A nanobody against a Dabb family protein, mutation by mutation

The starting design is a 126-residue nanobody that sets its three binding loops, CDR1, CDR2 and CDR3, against a Dabb family protein from Actinomycetes. All structures and binding outcomes here are computational estimates, and none has been measured.

Target sequence: MFRHVVMFKLVETTTAVQKEALLAGLSRLPGQINQIRSFSVGLDARLAEGNFDVVVMVDFDTADDYVDYAAHPAHREFVTNCVLPVLATRSAVQYAFDR

Starting design: QVQLQESGGGLVQAGGSLTLSCAVSGLPPNIAILGWFRQAPGKEREFVAAILWLASVTYYTDSVKGRFTISRDNAKNTVFLQMNSLKPEDTAVYYCAAAKTLTIYKGLLVLDADYWGQGTQVTVSS

Modelled complex:
């Protein structure tokens, strides 16, 4: 299996409507992109300063499935419409694992 | 402290309707999803419906699609379950639940609840 982990830090001016659009857009990706095997979203608990705001974990059967996911029109539209308008910083890591 | 308080349960004849409410207090900012589970006597607790707390995205188990509608009132921090065309099989204790993580596995919602209400009894007579 192959795991992609991404964290977003949002600009301080992000509105409640923009946060809702981000979360709604994230929630729709598993129904739009059949390469996604597991999809998880978490919000920061605000227990420390300097944390990122949102974490997304996406699991695929193979690294090639990730490549197809990243190039998928639905993913590109999601990034353009929901992420880029509110994104201050993005960090990501990817790795292969058994199971 | 997060508290979930269900109300609106009761006895109803088959074909009837009920609206369940879940009042939420102390909701932390990292709650992703709210929903309803039910447990019939001698059975395991099963997922019914969920709503993404900060958006209008909804999920339903197959046996309730078209009959039940989940909704929320953000101003009152309340989640509702409108139950129509009730069947004796819908008889259960209904629980409000909240989770910090939205998880979709193989296209299906996996709701691993962090917080639970006390439950409200729904009884559908034939």
């Amino acid at each position: 299996m192959f795991r992609h982990v991404v964290m977003f830090k949002l600009v301080e001016t992000t509105t409640a409507v923009q946060k809702e659009a981000l979360l709604a857009g994230l929630s729709r990706l598993p129904g739009q992109i059949n390469q996604i095997r597991s999809f998880s979203v978490g919000l920061d608990a605000r227990l420390a300063e300097g944390n990122f705001d949102v974490v997304v974990m996406v699991d695929f059967d193979t690294a090639d499935d990730y490549v197809d996911y990243a190039a998928h029109p639905a993913h590109r539209e999601f990034v353009t419409n929901c992420v880029l308008p509110v994104l201050a910083t993005r960090s990501a890591v990817q790795y292969a694992f058994d199971r | 402290q997060v508290q979930l308080q269900e109300s609106g349960g009761g006895l109803v004849q088959a074909g009837g309707s009920l609206t369940l409410s879940c009042a939420v207090s102390g909701l932390p900012p990292n709650i992703a999803i709210l929903g309803w589970f039910r447990q019939a006597p001698g059975k395991e607790r099963e997922f019914v419906a969920a709503i993404l707390w900060l958006a209008s995205v909804t999920y339903y188990t197959d046996s309730v699609k078209g009959r039940f509608t989940i909704s929320r009132d953000n101003a009152k921090n309340t989640v509702f379950l409108q139950m129509n065309s009730l069947k004796p099989e819908d008889t259960a204790v209904y629980y409000c639940a909240a989770a910090k993580t939205l998880t979709i596995y193989k296209g299906l919602l996996v709701l691993d609840a962090d917080y639970w209400g006390q439950g409200t009894q729904v009884t559908v007579s034939s």

Residues are numbered sequentially along each chain, without an antibody numbering scheme. CDR3 runs alongside a target strand, with binder Leu102, Ile104 and Lys106 making backbone-to-backbone hydrogen bonds to target Val41, Phe39 and Arg37, respectively. Leu102 and Ile104 also rest on Ser27 and Pro30 in the target's helical region. Binder Thr103 hydrogen-bonds to target Ser40, and binder Tyr105 lies against target Arg37 and Ser38.

In CDR2, Leu54 and Val57 meet Leu23 and Ala24 of the target helix. CDR1 covers the loop after the strand, with Pro29 on target Arg46 and Asn30 on target Leu43 and Ala45.

The first mutant has phenylalanine in place of Ile31 in CDR1, and it ranks about the same as the start. The isoleucine only grazes target Leu43, and the larger ring finds no lasting partner. In CDR2, Trp53 gains contact with target Leu23 and Val41 and a hydrogen bond to Ser27, while binder Leu54 loses Leu23. The rearrangement brings no net benefit, so Ile31 stays.

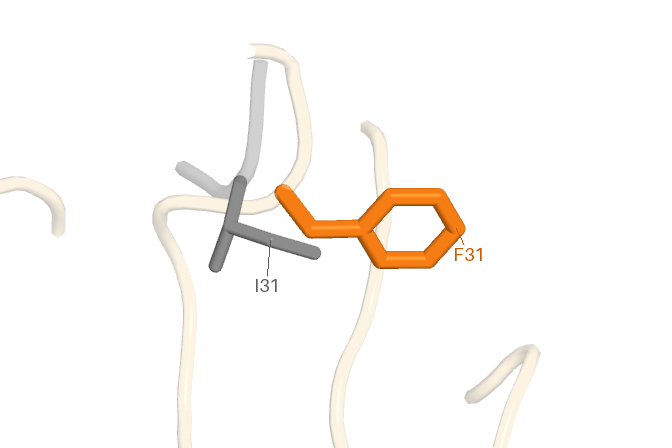
Phenylalanine (orange) in place of binder Ile31 (gray), with no target residue near enough to appear in the blue used for the target in close-ups. Each close-up shows one of several predicted models, with close polar atoms joined by dashes; the text goes by what most predictions agree on, which may be fewer bonds.

With tyrosine in place of Lys106 in CDR3, the nanobody is predicted to bind better. Both residues lie against target Arg37 and make the same backbone hydrogen bond to it. Lysine, however, holds a positive charge near the positive arginine, whereas tyrosine is neutral. Relief of that repulsion is the likely explanation, and this mutant becomes the best design so far.

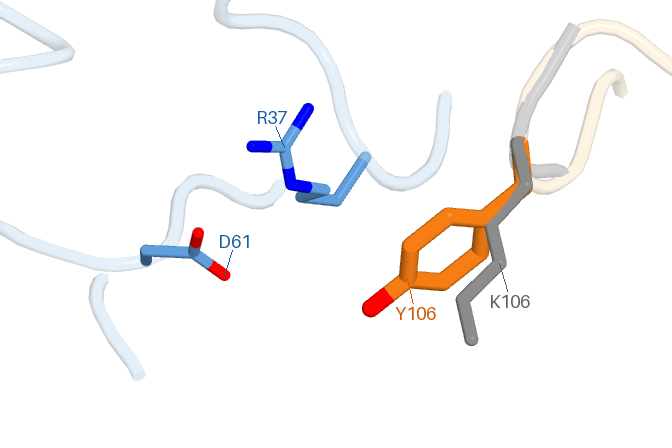
Tyrosine in place of binder Lys106, with target Arg37 and Asp61.

Tryptophan in place of Asn30 in CDR1, together with isoleucine in place of Thr101 in CDR3, is disfavored by the calculation. The tryptophan touches target Leu43 and Ala45 as the asparagine does, position 101 still only brushes target Ser40 and Val41, and binder Leu54 gains contact with target Glu20. These contacts do not explain the decline or show which mutation causes it. Both are dropped.

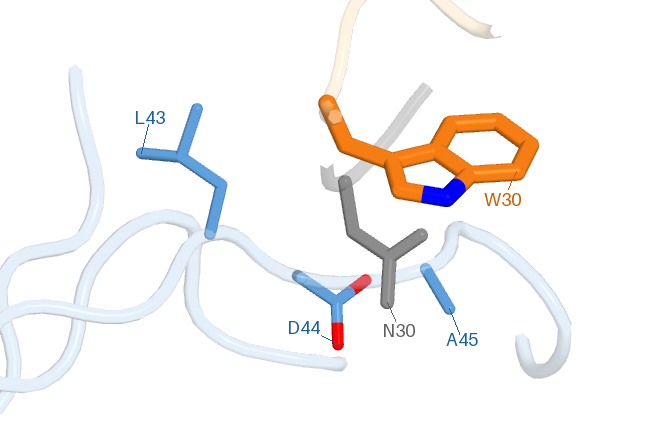
Tryptophan in place of binder Asn30, with target Leu43, Asp44 and Ala45.

A mutant with histidine in place of Tyr59 in CDR2 ranks worse than the best design so far. The tyrosine makes glancing contact with target Ser27, and the smaller histidine has no steady contact at all. So faint a contact hardly accounts for the result, and the tyrosine may instead help support the binder's own loops. It is retained.

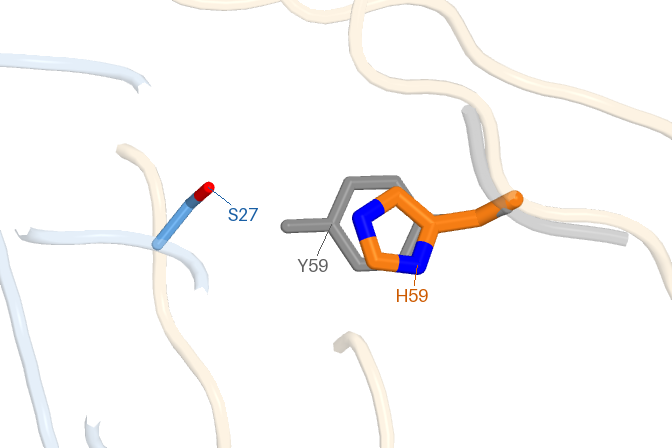
Histidine in place of binder Tyr59, with target Ser27.

Serine in place of Asn30 in CDR1 is computed to be unfavorable. Asparagine reaches both Leu43 and Ala45 of the target, while the shorter serine reaches only Ala45. Serine is also polar, but it seems too small to cover this patch where the strand gives way to a loop. Asn30 stays.

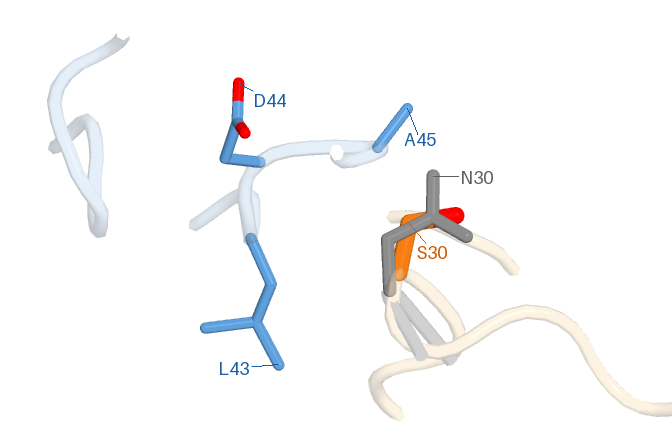
Serine in place of binder Asn30, with target Leu43, Asp44 and Ala45.

The next mutant combines isoleucine in place of Ala32 in CDR1 with arginine in place of Tyr105 in CDR3, and it ranks better. Alanine has no lasting contact with the target, but isoleucine extends to target Val41 and Leu43. Position 105 rests on target Ser38 before and after. Covering two hydrophobic residues with a third is a plausible source of the gain, although the paired change prevents assigning credit. Both mutations are carried forward.

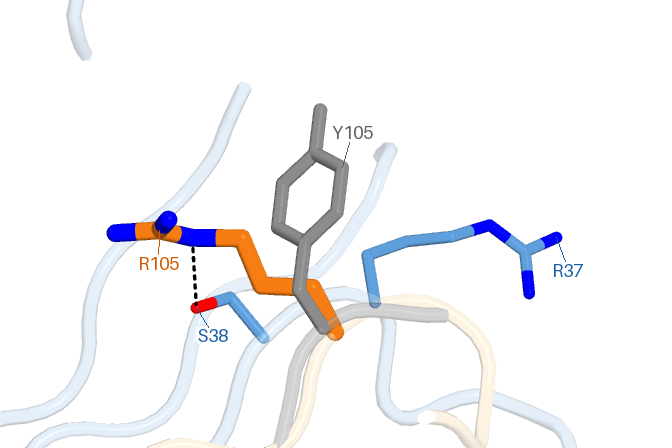
Arginine in place of binder Tyr105, with target Arg37 and Ser38.

Phenylalanine in place of Lys100 in CDR3 leaves the ranking essentially unchanged. The lysine skims target Val41, Gly42 and Leu43, and the ring skims only Val41 and Gly42. Binder Pro29 also loses its contact with target Arg46. A hydrophobic side chain generally helps when it becomes buried, and this one appears to sit too far out. The mutation is not kept.

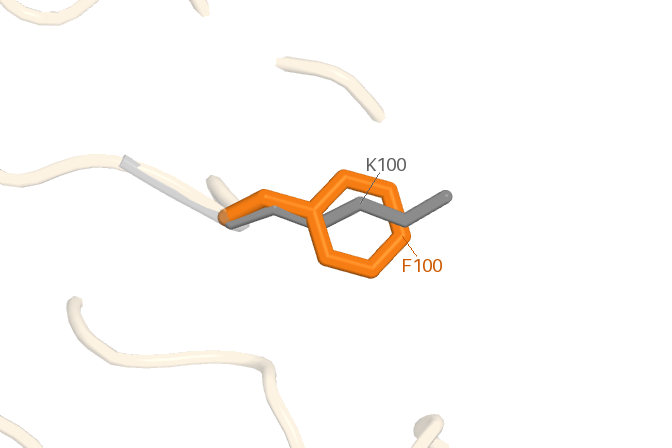
Phenylalanine in place of binder Lys100, with no target residue close enough to be drawn.

Leucine in place of the newly introduced Ile32 is predicted to be tolerated, without a gain. It keeps the contacts with target Val41 and Leu43 and adds Leu23, while binder Pro29 comes away from target Arg46. The two isomers differ in where they branch, so this patch probably depends more on hydrophobic bulk than on exact shape. Ile32 remains.

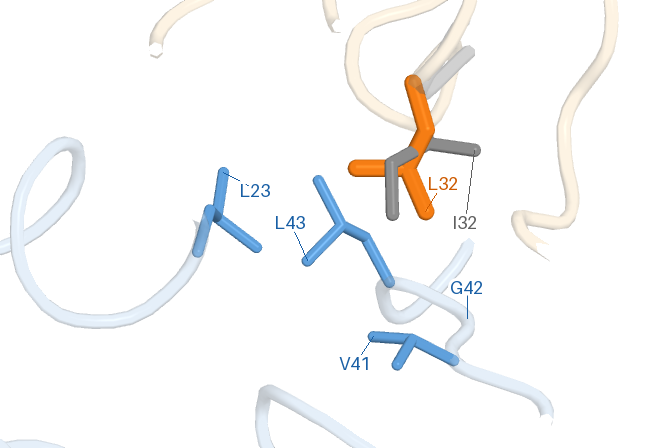
Leucine in place of binder Ile32, with target Leu23, Val41, Gly42 and Leu43.

In CDR2, asparagine in place of Leu54 along with tryptophan in place of Ala55 is predicted to be severely damaging. In the best design so far, Leu54 lies on target Leu23, and Ala55 fits against target Glu20 and Ala24. The mutant cannot be placed reliably on the target, so its contacts are unknown. A polar amide would be a poor partner for leucine, and a large indole may not fit where a methyl group meets the helix. Either or both could be responsible, and neither is kept.

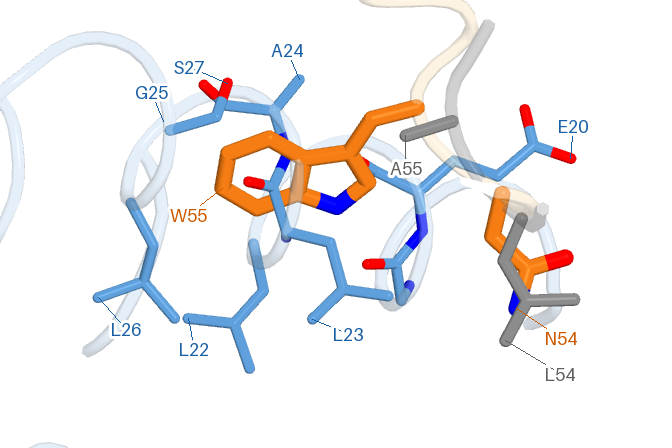
Asparagine in place of binder Leu54 and tryptophan in place of Ala55, laid onto the earlier design's pose, with target residues including Glu20, Leu23, Ala24 and Ser27.

With glutamate in place of Arg105 in CDR3, the design ranks about the same. Either side chain lies against target Ser38. Reversing the charge makes little difference even with target Arg37 nearby, which suggests that the earlier gain does not depend on a positive charge here. Arg105 stays.

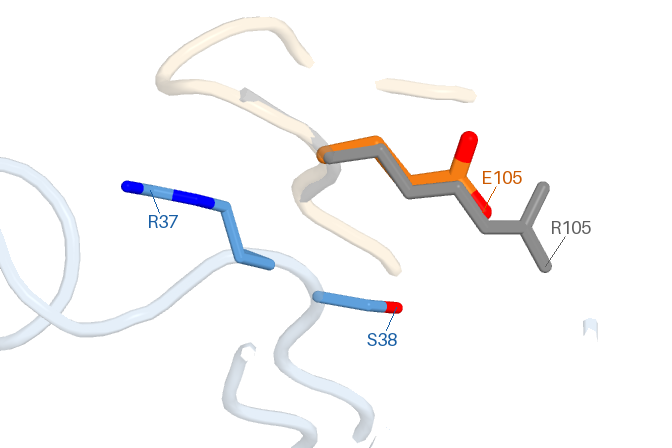
Glutamate in place of binder Arg105, with target Arg37 and Ser38.

Lysine in place of Thr103 in CDR3 is neither favored nor disfavored by the calculation. The threonine's hydrogen bond to target Ser40 disappears, and the lysine only brushes target Phe39 and Ser40. That bond may be worth little because water can satisfy the same groups when they are apart. The best design so far is unchanged.

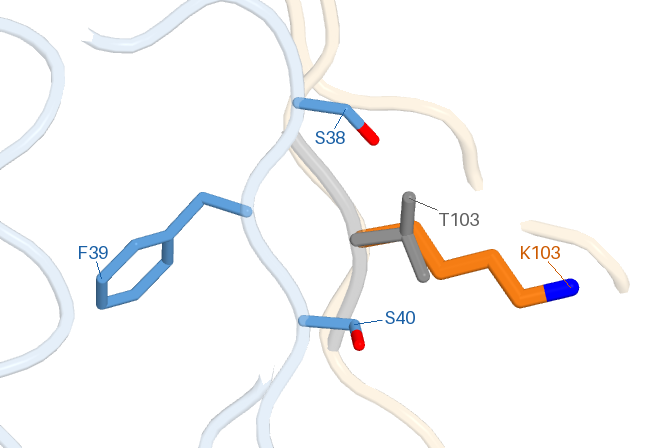
Lysine in place of binder Thr103, with target Ser38, Phe39 and Ser40.

At the same position, methionine in place of Thr103 is predicted to bind about as well. It trades the hydrogen bond for simple packing against target Ser40. Since small polar, charged and hydrophobic residues all fare alike, this position appears to ask little of its side chain. Threonine is retained.

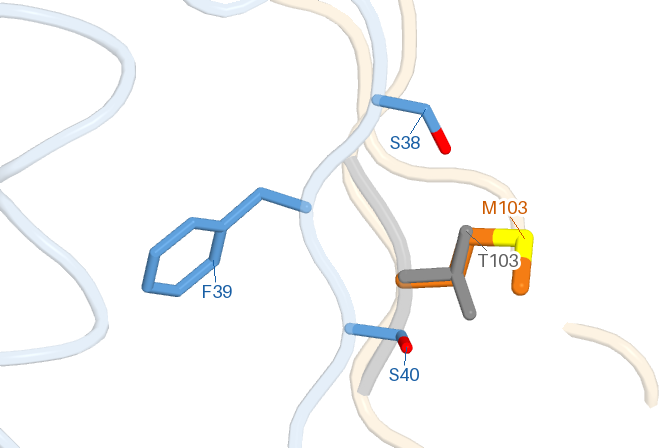
Methionine in place of binder Thr103, with target Ser38, Phe39 and Ser40.

Glycine in place of Tyr106 in CDR3 is computed to be roughly neutral. The backbone hydrogen bond to target Arg37 survives, but the ring's packing against that residue is gone, as is the contact between binder Arg105 and target Ser38. If the whole side chain is dispensable, tyrosine's advantage over lysine probably comes from removing the positive charge. Tyr106 stays.

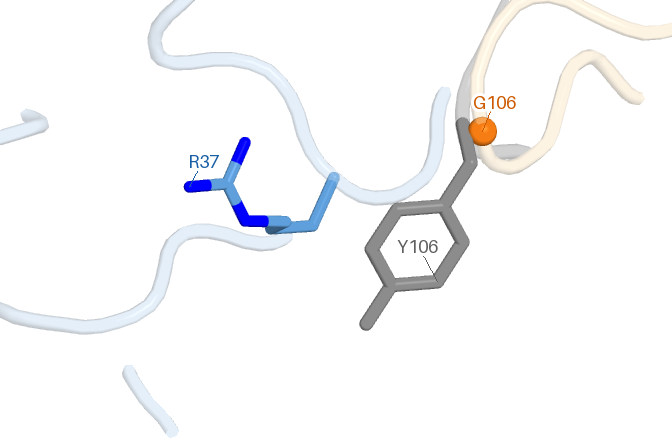
Glycine in place of binder Tyr106, with target Arg37.

Tryptophan in place of Asn30, now as a single mutation, ranks far worse than the best design so far. Position 30 still meets target Leu43 and Ala45, while binder Pro29 loses target Arg46. Other mutants lose that contact without penalty, so it is unlikely to be the whole explanation. The bulky ring may instead disturb how CDR1 sits. With serine also disfavored, the site seems to prefer an intermediate size, and Asn30 is kept.

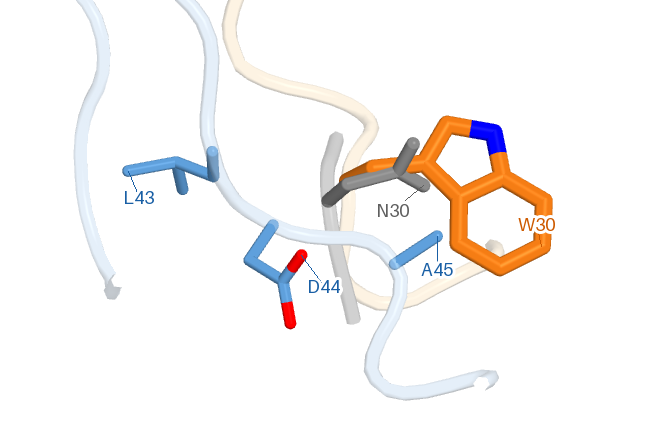
Tryptophan in place of binder Asn30, beside target Leu43, Asp44 and Ala45.

Proline in place of Ser56 in CDR2 is predicted to be advantageous. The serine has no consistent target partner, whereas the proline ring rests against Glu20 on the target helix. Proline also restricts the backbone, so it may hold the loop in a shape suited to the helix. This mutant becomes the best design so far.

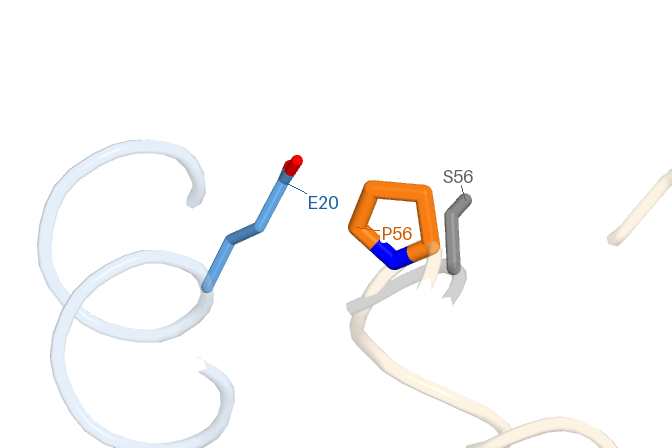
Proline in place of binder Ser56, with target Glu20.

A mutant with glutamate in place of Leu102 in CDR3 ranks about level with that design. Leucine's packing on target Ser27 and Val41 gives way to a hydrogen bond with Ser27, and the backbone bond to Val41 persists. Binder Val57 also gains contact with Ser27. The new interactions may offset the lost packing, but they bring no advantage, and Leu102 remains.

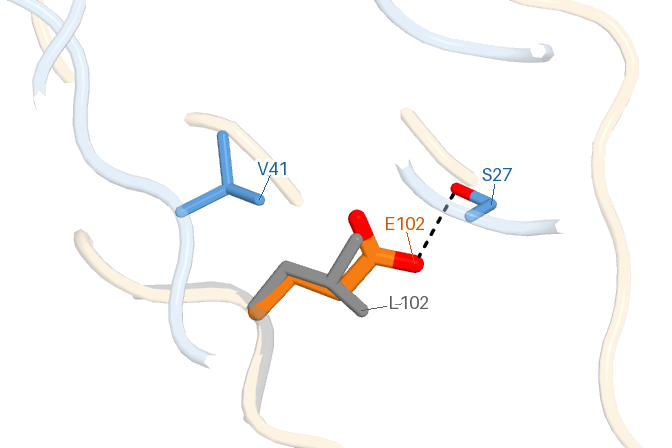
Glutamate in place of binder Leu102, with target Ser27 and Val41.

With proline in place of Thr101 in CDR3, the nanobody is predicted to bind far worse. Both residues only graze target Ser40 and Val41, and binder Ala55 gains contact with target Ala24, so the contacts do not explain the loss. Proline lacks a backbone NH and allows few backbone angles. Right beside Leu102, it may distort the stretch that pairs with the target strand. The mutation is dropped.

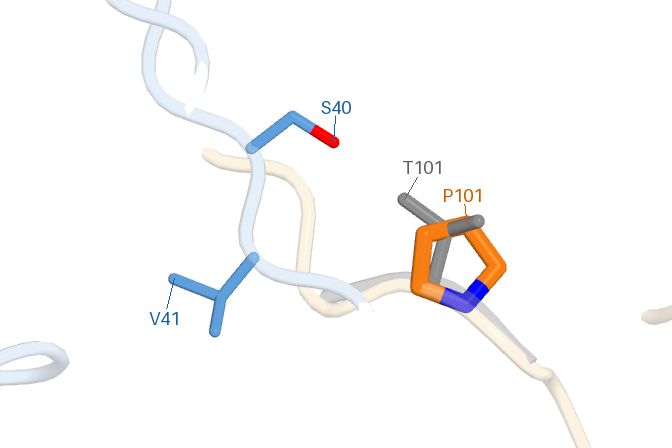
Proline in place of binder Thr101, with target Ser40 and Val41.

The best design overall carries isoleucine in place of Ala32, proline in place of Ser56, arginine in place of Tyr105 and tyrosine in place of Lys106. It ranks far better than the start, and its interface is predicted with confidence.

Final design: QVQLQESGGGLVQAGGSLTLSCAVSGLPPNIIILGWFRQAPGKEREFVAAILWLAPVTYYTDSVKGRFTISRDNAKNTVFLQMNSLKPEDTAVYYCAAAKTLTIRYGLLVLDADYWGQGTQVTVSS

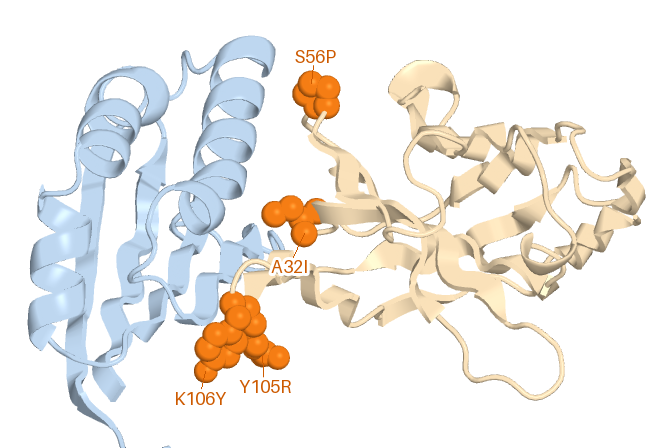
The whole final complex, with the target in pale blue, the binder in pale orange and the side chains that differ from the start as orange spheres.

Against this target, the predictions favor a binder whose CDR3 backbone, at positions 102, 104 and 106, pairs with target Val41, Phe39 and Arg37. The side chains along this stretch seem fairly free: position 102 accepts leucine or glutamate, 103 accepts threonine, lysine or methionine, and 105 accepts either charge. Position 106 does better uncharged than with lysine beside target Arg37. Binder Ile104 on target Pro30 and binder Val57 on target Ala24 belong to the interface, but their preferences are untested.

Around that pairing, the predictions favor an aliphatic residue such as isoleucine or leucine at binder position 32 over target Val41 and Leu43, and asparagine at 30 against target Leu43 and Ala45. Along the helix, they favor binder Leu54 on target Leu23 and the compact Ala55 and Pro56 on target Glu20, with Tyr59 retained. The binder changes they argue against are serine or tryptophan at 30, a polar residue at 54 combined with a bulky one at 55, histidine at 59, and proline at 101, just before the strand pairing begins.